# Designing a minibinder for ribosomal protein bL28

The surface our binder covers on bL28, a protein of the bacterial large ribosomal subunit, is made of β-strands, a loop and one side of a helix. It mixes hydrophobic side chains with exposed backbone and a few charges.

Target sequence: MSRKCAVTGKGVQTGNNVSHANNKSRRRWLPNLQETSLLSDTLGRMVRLRLSTNGIRTIEHKGGLDAALLDIPDARLNQDARRVKKQIQKAIEAKKATA

Starting binder, 63 residues: SEYERMLRALERLARRRPDNEPARAMLEYFREMLERGEEPSPEFFFFIRQIRRFLRRERAREQ

The predicted pose of the binder on its target:
């Protein structure tokens, strides 16, 4: 379960607390995360990430998914984004080895 | 419509360049979106911008 925007680090705080739930009140705390498909030129495929509107804007500003993930520190990325970043880095290194 | 023209352009690109993996990936995804009848949303418009940017870039490369 992705709890944070892939690139801004904004997300729901999770607590393991009381067993009874009040679902209506908790929802207004959640950021507006949306499942978004982005092209990775390096990987040659579409990649799905959960992004906020600010996350989408950041990716566009930095010039696309690949450029954005390479520019953003790992500490700010969620687990899914870090996984994709590693794949991108590996693909770039593989292309250098054959140049 | 504009979306049909974009779809046709992407289809032509994928046919001309069968080795262009990004073009095929975008084509498959775009077809799925159109088949589902996606409602306008920030994600939909973002994807449309990605296609426009991609097609513009690929046309420039071929010239």
């Amino acid at each position: 379960m992705s709890r944070k925007c892939a690139v801004t680090g904004k997300g729901v705080q999770t607590g393991n607390n009381v067993s009874h739930a009040n679902n209506k009140s908790r929802r207004r705390w959640l950021p507006n995360l949306q499942e978004t498909s982005l092209l990775s030129d390096t990987l040659g495929r579409m990649v799905r990430l959960r992004l906020s509107t600010n996350g989408i804007r950041t990716i566009e500003h930095k010039g696309g998914l690949d450029a954005a993930l390479l520019d953003i520190p790992d500490a700010r990325l969620n687990q899914d984004a870090r996984r994709v970043k590693k794949q991108i880095q590996k693909a770039i290194e593989a292309k250098k080895a054959t140049a | 419509s504009e979306y049909e023209r974009m779809l046709r352009a992407l289809e032509r690109l994928a046919r001309r360049r069968p080795d262009n993996e990004p073009a095929r990936a975008m084509l498959e995804y775009f077809r799925e979106m159109l088949e589902r009848g996606e409602e306008p949303s920030p994600e939909f418009f973002f994807f449309i911008r990605q296609i426009r940017r991609f097609l513009r870039r690929e046309r420039a490369r071929e010239q």

The binder's second helix lies against the target's Ser37, Leu39 and Gly44 to Met46. Its third runs along the strand from Gln34 to Leu39, reaching Asp41 in the loop and Ile56 and Glu60 in the target's helix.

All structures and outcomes here are computed rather than measured, so they may be mistaken. Each candidate is made from the working design, the best so far, and compared with it. Changed residues always belong to the binder.

## Arginine 53 to lysine

Arg53, in the third helix, has no steady contact with the target. Would lysine make the binder better?

Prediction: Probably not; it looks unchanged.

Lys53 keeps the positive charge and only grazes the target's Glu60, apparently too little to matter. We keep arginine.

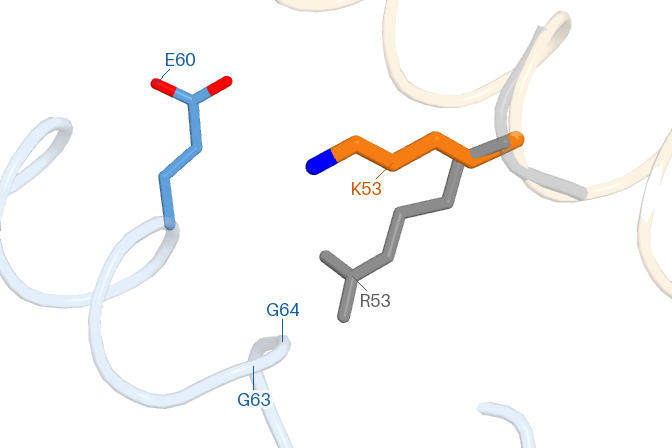
Arginine 53 to lysine near the target's Glu60, with the old side chain gray, the new one orange and target residues blue. Each close-up shows one of several predicted models, with close polar atoms joined by dashes; the text goes by what most predictions agree on, which may be fewer bonds.

## Glutamate 43 to histidine

Glu43, early in the third helix, rests against the target's Gln34 and Thr36. How does histidine affect affinity?

Prediction: There is no discernible effect.

His43 hydrogen-bonds to the target's Gln34 and Leu51 backbone and touches Ile56. The binder shifts, gaining contacts with Met46 and Arg48 but losing those with Gly44 and Arg45 and a hydrogen bond to Ser37. Gains and losses may cancel, and Glu43 stays.

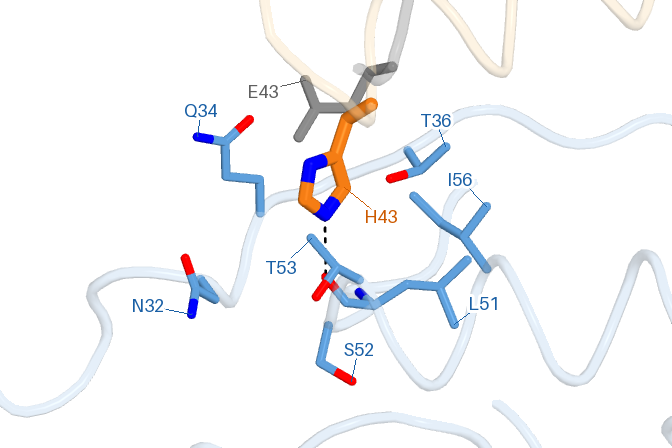
Glutamate 43 to histidine among the target's Gln34, Thr36, Leu51 and Ile56.

## Alanine 25 to histidine, arginine 57 to glutamate

Ala25, in the second helix, sits against the target's Arg45, while Arg57, in the third, forms a salt bridge with its Asp41. Would ordering this pair give us a better binder?

Prediction: No, a far worse one.

No reliable bound structure emerges. Histidine may crowd the strand and glutamate may repel Asp41, but we cannot separate their effects. Neither is kept.

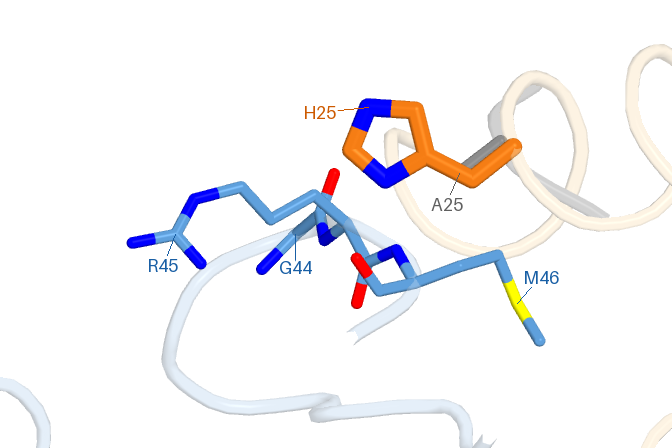
Alanine 25 to histidine, laid onto the earlier pose beside the target's Gly44, Arg45 and Met46.

## Glutamate 21 to alanine, tyrosine 29 to histidine

In the second helix, Glu21 touches the target's Gly44. Tyr29 lies against its Ser37 and Met46 and hydrogen-bonds to Ser37. Would these changes improve the binder?

Prediction: Probably, yes.

Ala21 still meets Gly44, and His29 touches both of tyrosine's partners without the hydrogen bond. Smaller side chains might let the helix settle more comfortably, though the contacts do not explain the gain or say which change supplies it. Both enter the working design.

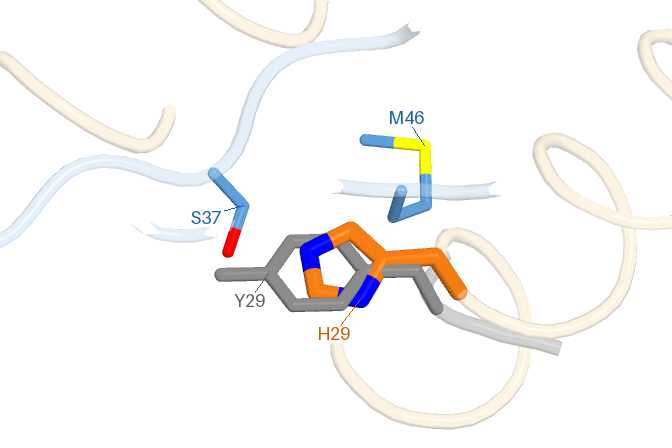
Tyrosine 29 to histidine beside the target's Ser37 and Met46.

## Alanine 21 to serine, alanine 25 to phenylalanine

These alanines touch the target's Gly44 and Arg45, respectively. What happens to affinity when both change?

Prediction: It falls sharply.

Ser21 scarcely reaches Gly44, and Phe25 lies on the target's Ser37 and Met46. The binder's Met26 gains contact with Met46, but its His29 loses Met46 and its Pro22 loses Asp41. The large ring may displace its neighbours, although serine could also contribute. Both alanines stay.

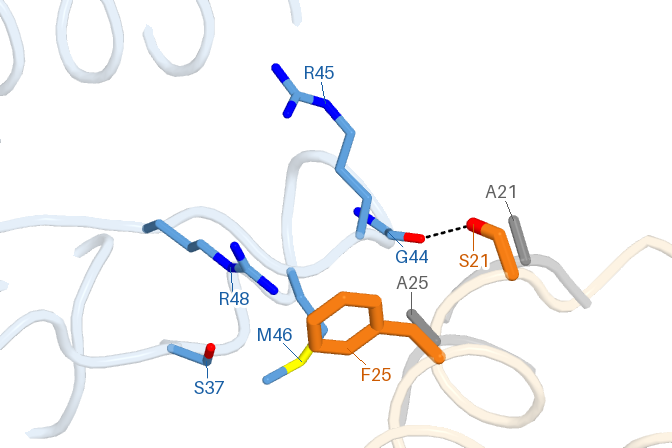
Alanine 21 to serine and alanine 25 to phenylalanine near the target's Ser37 and Gly44 to Met46, with the old binder laid onto the new pose.

## Proline 22 to alanine

Pro22, early in the second helix, nestles against the target's Leu39, Asp41 and Gly44. Would ordering alanine here get us a better binder?

Prediction: No, a much poorer one.

The model cannot place this candidate with confidence. This working design may depend on proline's compact ring, either for packing or for shaping the start of the helix. Proline stays.

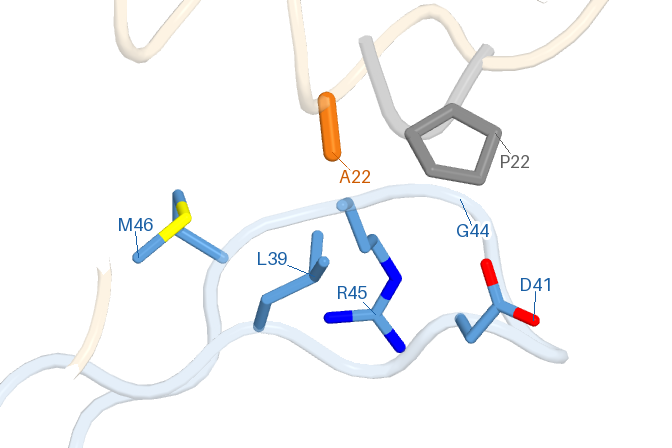
Proline 22 to alanine, laid onto the earlier pose near the target's Leu39, Asp41 and Gly44.

## Alanine 9 to glycine

Ala9, in the first helix, makes no lasting contact with the target. Would glycine make the binder better?

Prediction: Probably not; it looks far worse.

No convincing complex forms. Glycine's flexibility tends to destabilize helices, so the change may weaken the fold that supports the interface. We keep alanine.

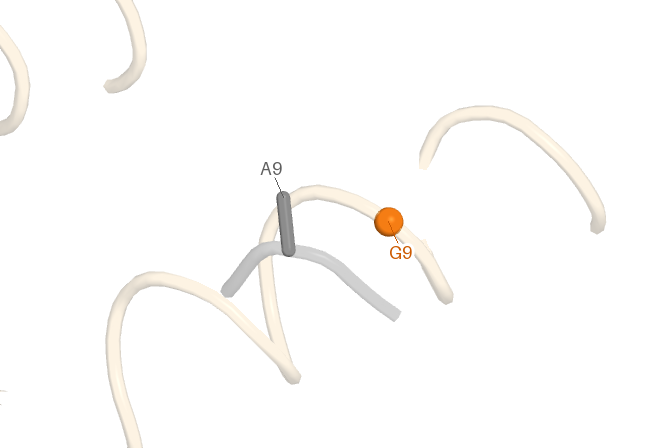
Alanine 9 to glycine, laid onto the earlier pose, with no target residue close enough to draw.

## Proline 22 to asparagine

We return to Pro22, against the target's Leu39, Asp41 and Gly44. What does asparagine do to affinity?

Prediction: Affinity drops steeply.

The binder again has no dependable placement. A polar amide plausibly replaces neither the ring's rigidity nor its nonpolar contact with Leu39, and we discard the change.

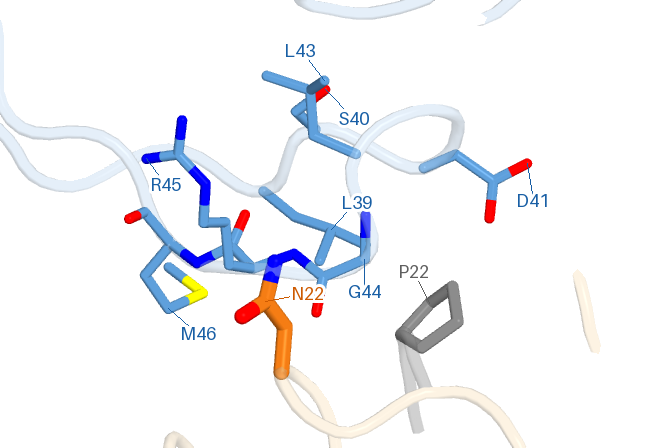
Proline 22 to asparagine, laid onto the earlier pose near the target's Leu39, Asp41 and Gly44.

## Alanine 21 to leucine

Ala21 touches only the target's Gly44. If we order leucine, do we get a better binder?

Prediction: No, an equivalent one.

Leu21 meets the same glycine and finds no new partner, so its extra bulk seems to go unused. Alanine remains.

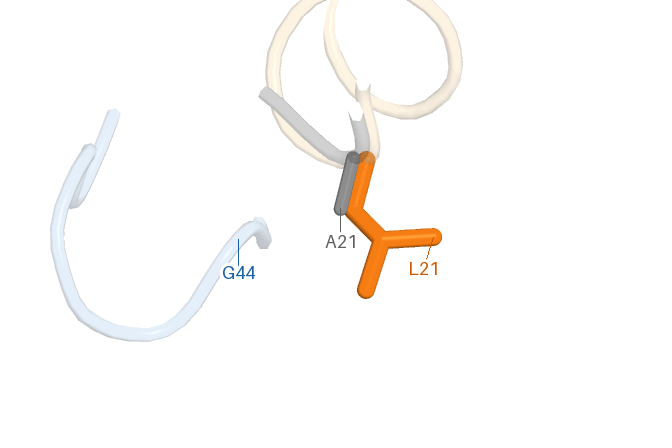
Alanine 21 to leucine beside the target's Gly44.

## Arginine 49 to glutamate

Arg49, in the third helix, forms a salt bridge with the target's Glu60. Would glutamate improve the binder?

Prediction: Probably not; it looks worse.

Glu49 makes only glancing contact with Glu60. Trading an attractive pair for two negative charges is the likely cost, so we keep arginine.

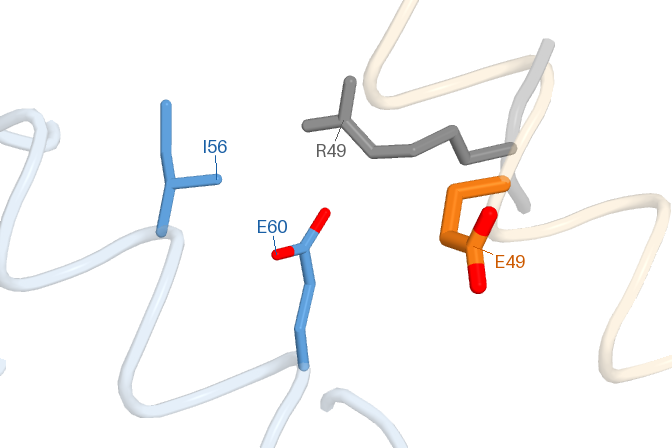
Arginine 49 to glutamate near the target's Ile56 and Glu60.

## Phenylalanine 47 to glutamine

Phe47, in the third helix, leans on the target's Met46. How does affinity respond to glutamine?

Prediction: It rises greatly.

Gln47 gives up Met46, lies against the target's Ser37 and hydrogen-bonds to its backbone. An exposed strand edge offers polar groups that an amide can satisfy and a phenyl ring cannot, which probably explains the gain. Gln47 joins the working design.

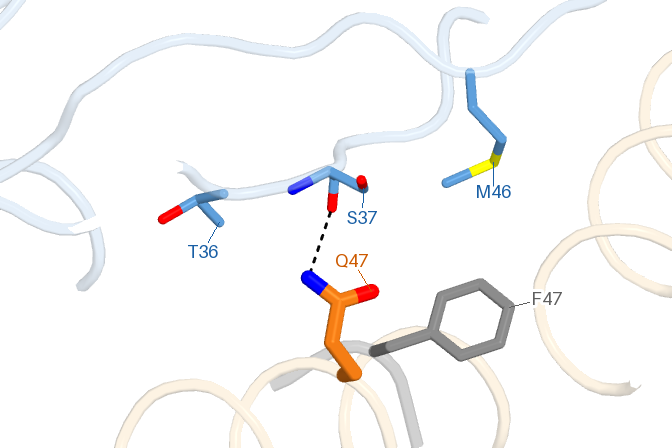
Phenylalanine 47 to glutamine beside the target's Thr36, Ser37 and Met46.

## Proline 42 to glycine, phenylalanine 46 to leucine

In the third helix, Pro42 has no steady target contact, while Phe46 fits among the target's Thr36, Leu38, Ile56 and Glu60. Would ordering both changes give us a better binder?

Prediction: No, a far worse one.

Gly42 also stays clear of the target, and Leu46 retains only Ile56. Lost packing is a plausible cause, but glycine could also loosen the helix. Neither is kept.

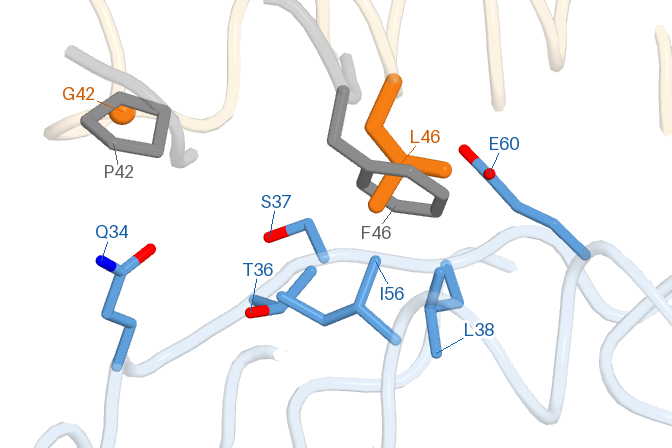
Phenylalanine 46 to leucine and proline 42 to glycine, with the target's Thr36, Leu38, Ile56 and Glu60.

## Alanine 25 to arginine, arginine 57 to tyrosine

Ala25 touches the target's Arg45, and Arg57 pairs with its Asp41. Would these replacements make the binder better?

Prediction: Probably not; it looks much worse.

The bound arrangement becomes uncertain. Arg25 would bring bulk and like charge toward Arg45, and tyrosine cannot form the salt bridge. Either could be responsible, and we drop both.

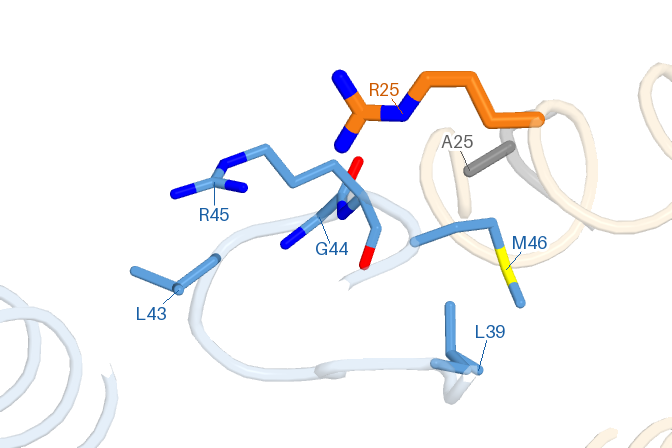
Alanine 25 to arginine, laid onto the earlier pose near the target's Gly44, Arg45 and Met46.

## Proline 22 to alanine, phenylalanine 46 to leucine

Pro22 contacts the target's Leu39, Asp41 and Gly44, and Phe46 its Thr36, Leu38, Ile56 and Glu60. What is their combined replacement's effect on affinity?

Prediction: A large decrease.

No trustworthy pose is found. Packing may suffer on both helices, though this pair alone cannot apportion the loss. The working design stands.

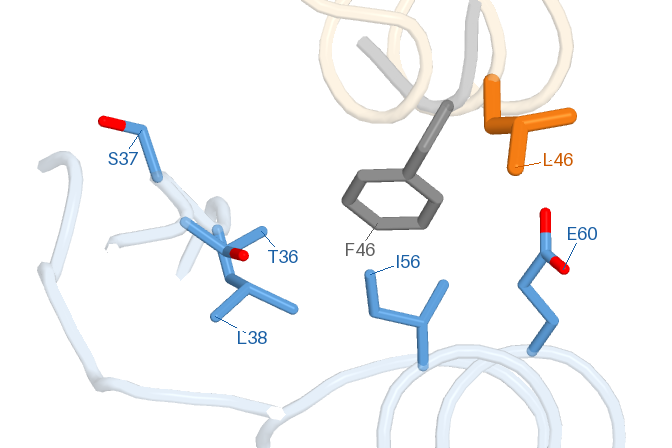
Phenylalanine 46 to leucine, laid onto the earlier pose among the target's Thr36, Leu38, Ile56 and Glu60.

## Proline 22 to alanine, with Gln47 present

Pro22 still meets the target's Leu39, Asp41 and Gly44. Would ordering alanine alone now give us a better binder?

Prediction: No, an equivalent one.

Ala22 keeps only Leu39, yet the change that was so costly earlier is tolerated. The two backgrounds differ only at position 47, so Gln47 may anchor the binder well enough to spare proline's contribution. With nothing gained, Pro22 stays.

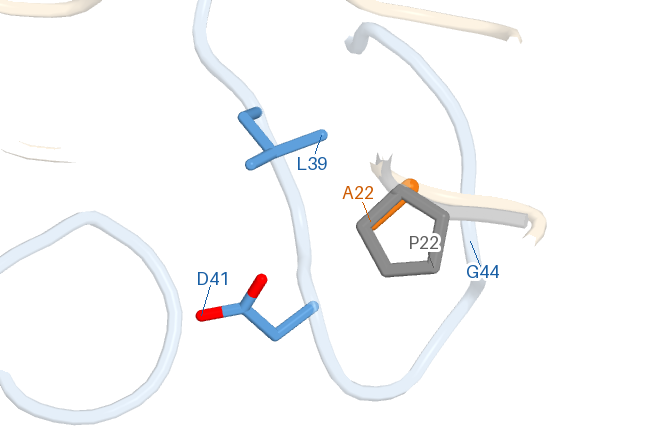
Proline 22 to alanine beside the target's Leu39, Asp41 and Gly44.

## Phenylalanine 46 to leucine

Phe46 spans the target's strand and helix, touching Thr36, Leu38, Ile56 and Glu60. Would leucine alone improve the binder?

Prediction: Probably not; it looks far worse.

Leu46 reaches only Ile56. The binder's His29 gains contact with the target's Ser37, while Gln47 no longer packs against it. Leucine seems too small to span the site, which could account for much of the loss in both earlier pairs containing it. We keep phenylalanine.

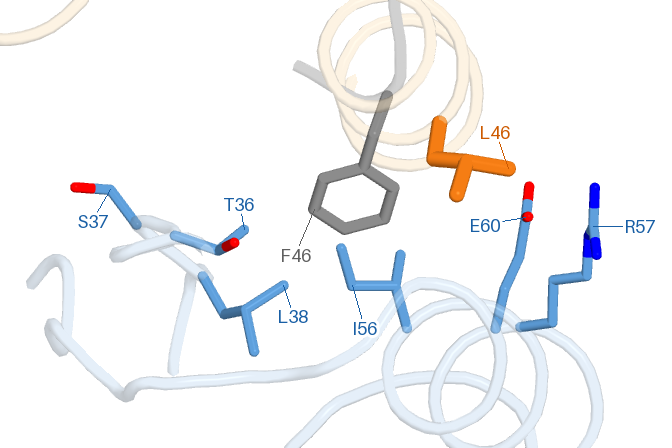
Phenylalanine 46 to leucine among the target's Thr36, Leu38, Ile56 and Glu60.

## Histidine 29 to glutamine, arginine 53 to histidine

His29 rests on the target's Met46, and Arg53 just brushes its Glu60. How do these changes affect affinity?

Prediction: It decreases greatly.

The model finds no secure placement. Losing the ring against Met46 or the positive charge near Glu60 might matter, but neither change is tested alone. Neither is kept.

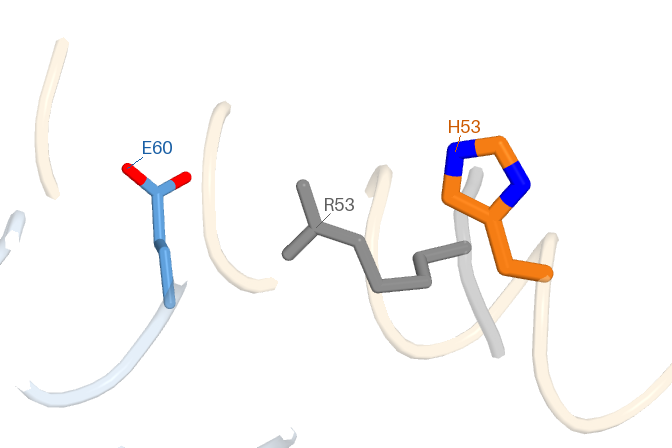
Arginine 53 to histidine, laid onto the earlier pose near the target's Glu60.

## What does this target want from a binder?

The best design carries glutamate 21 to alanine, tyrosine 29 to histidine and phenylalanine 47 to glutamine. It is predicted to bind far better than the start, with a confidently modelled interface.

Final binder: SEYERMLRALERLARRRPDNAPARAMLEHFREMLERGEEPSPEFFFQIRQIRRFLRRERAREQ

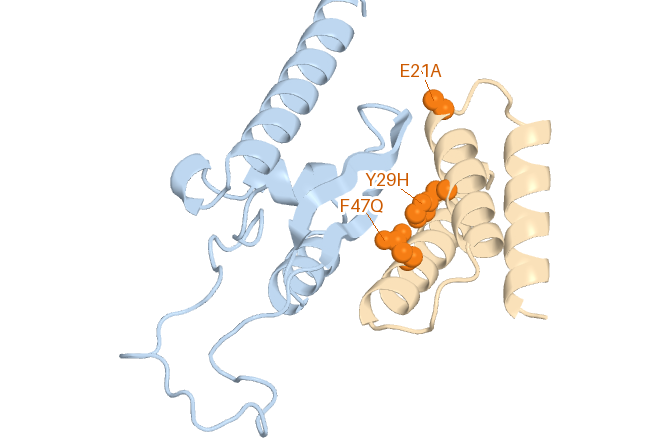
The final complex, with the target pale blue, the binder pale orange and side chains that differ from the start as orange spheres.

On the third helix, the predictions favor a large aromatic residue at 46, bridging the target's Leu38 and Ile56. They favor an amide at 47, which joins Gln50 in bonding to the target's backbone at Ser37 and Leu39. Positive charge at 49 suits Glu60. Arg57 likewise pairs with Asp41, though it is never changed alone, and the untested Met26 and Phe54 cover Leu39.

On the second helix, they favor Ala21 with His29, although leucine serves equally at 21. Proline is the safest choice at 22, where alanine is tolerated only once Gln47 is present. Position 25 seems best left small, with the caveat that every larger residue comes with a second change.

The predictions argue against shrinking Phe46, setting a negative charge opposite Glu60, and putting glycine into the first helix, even away from the target.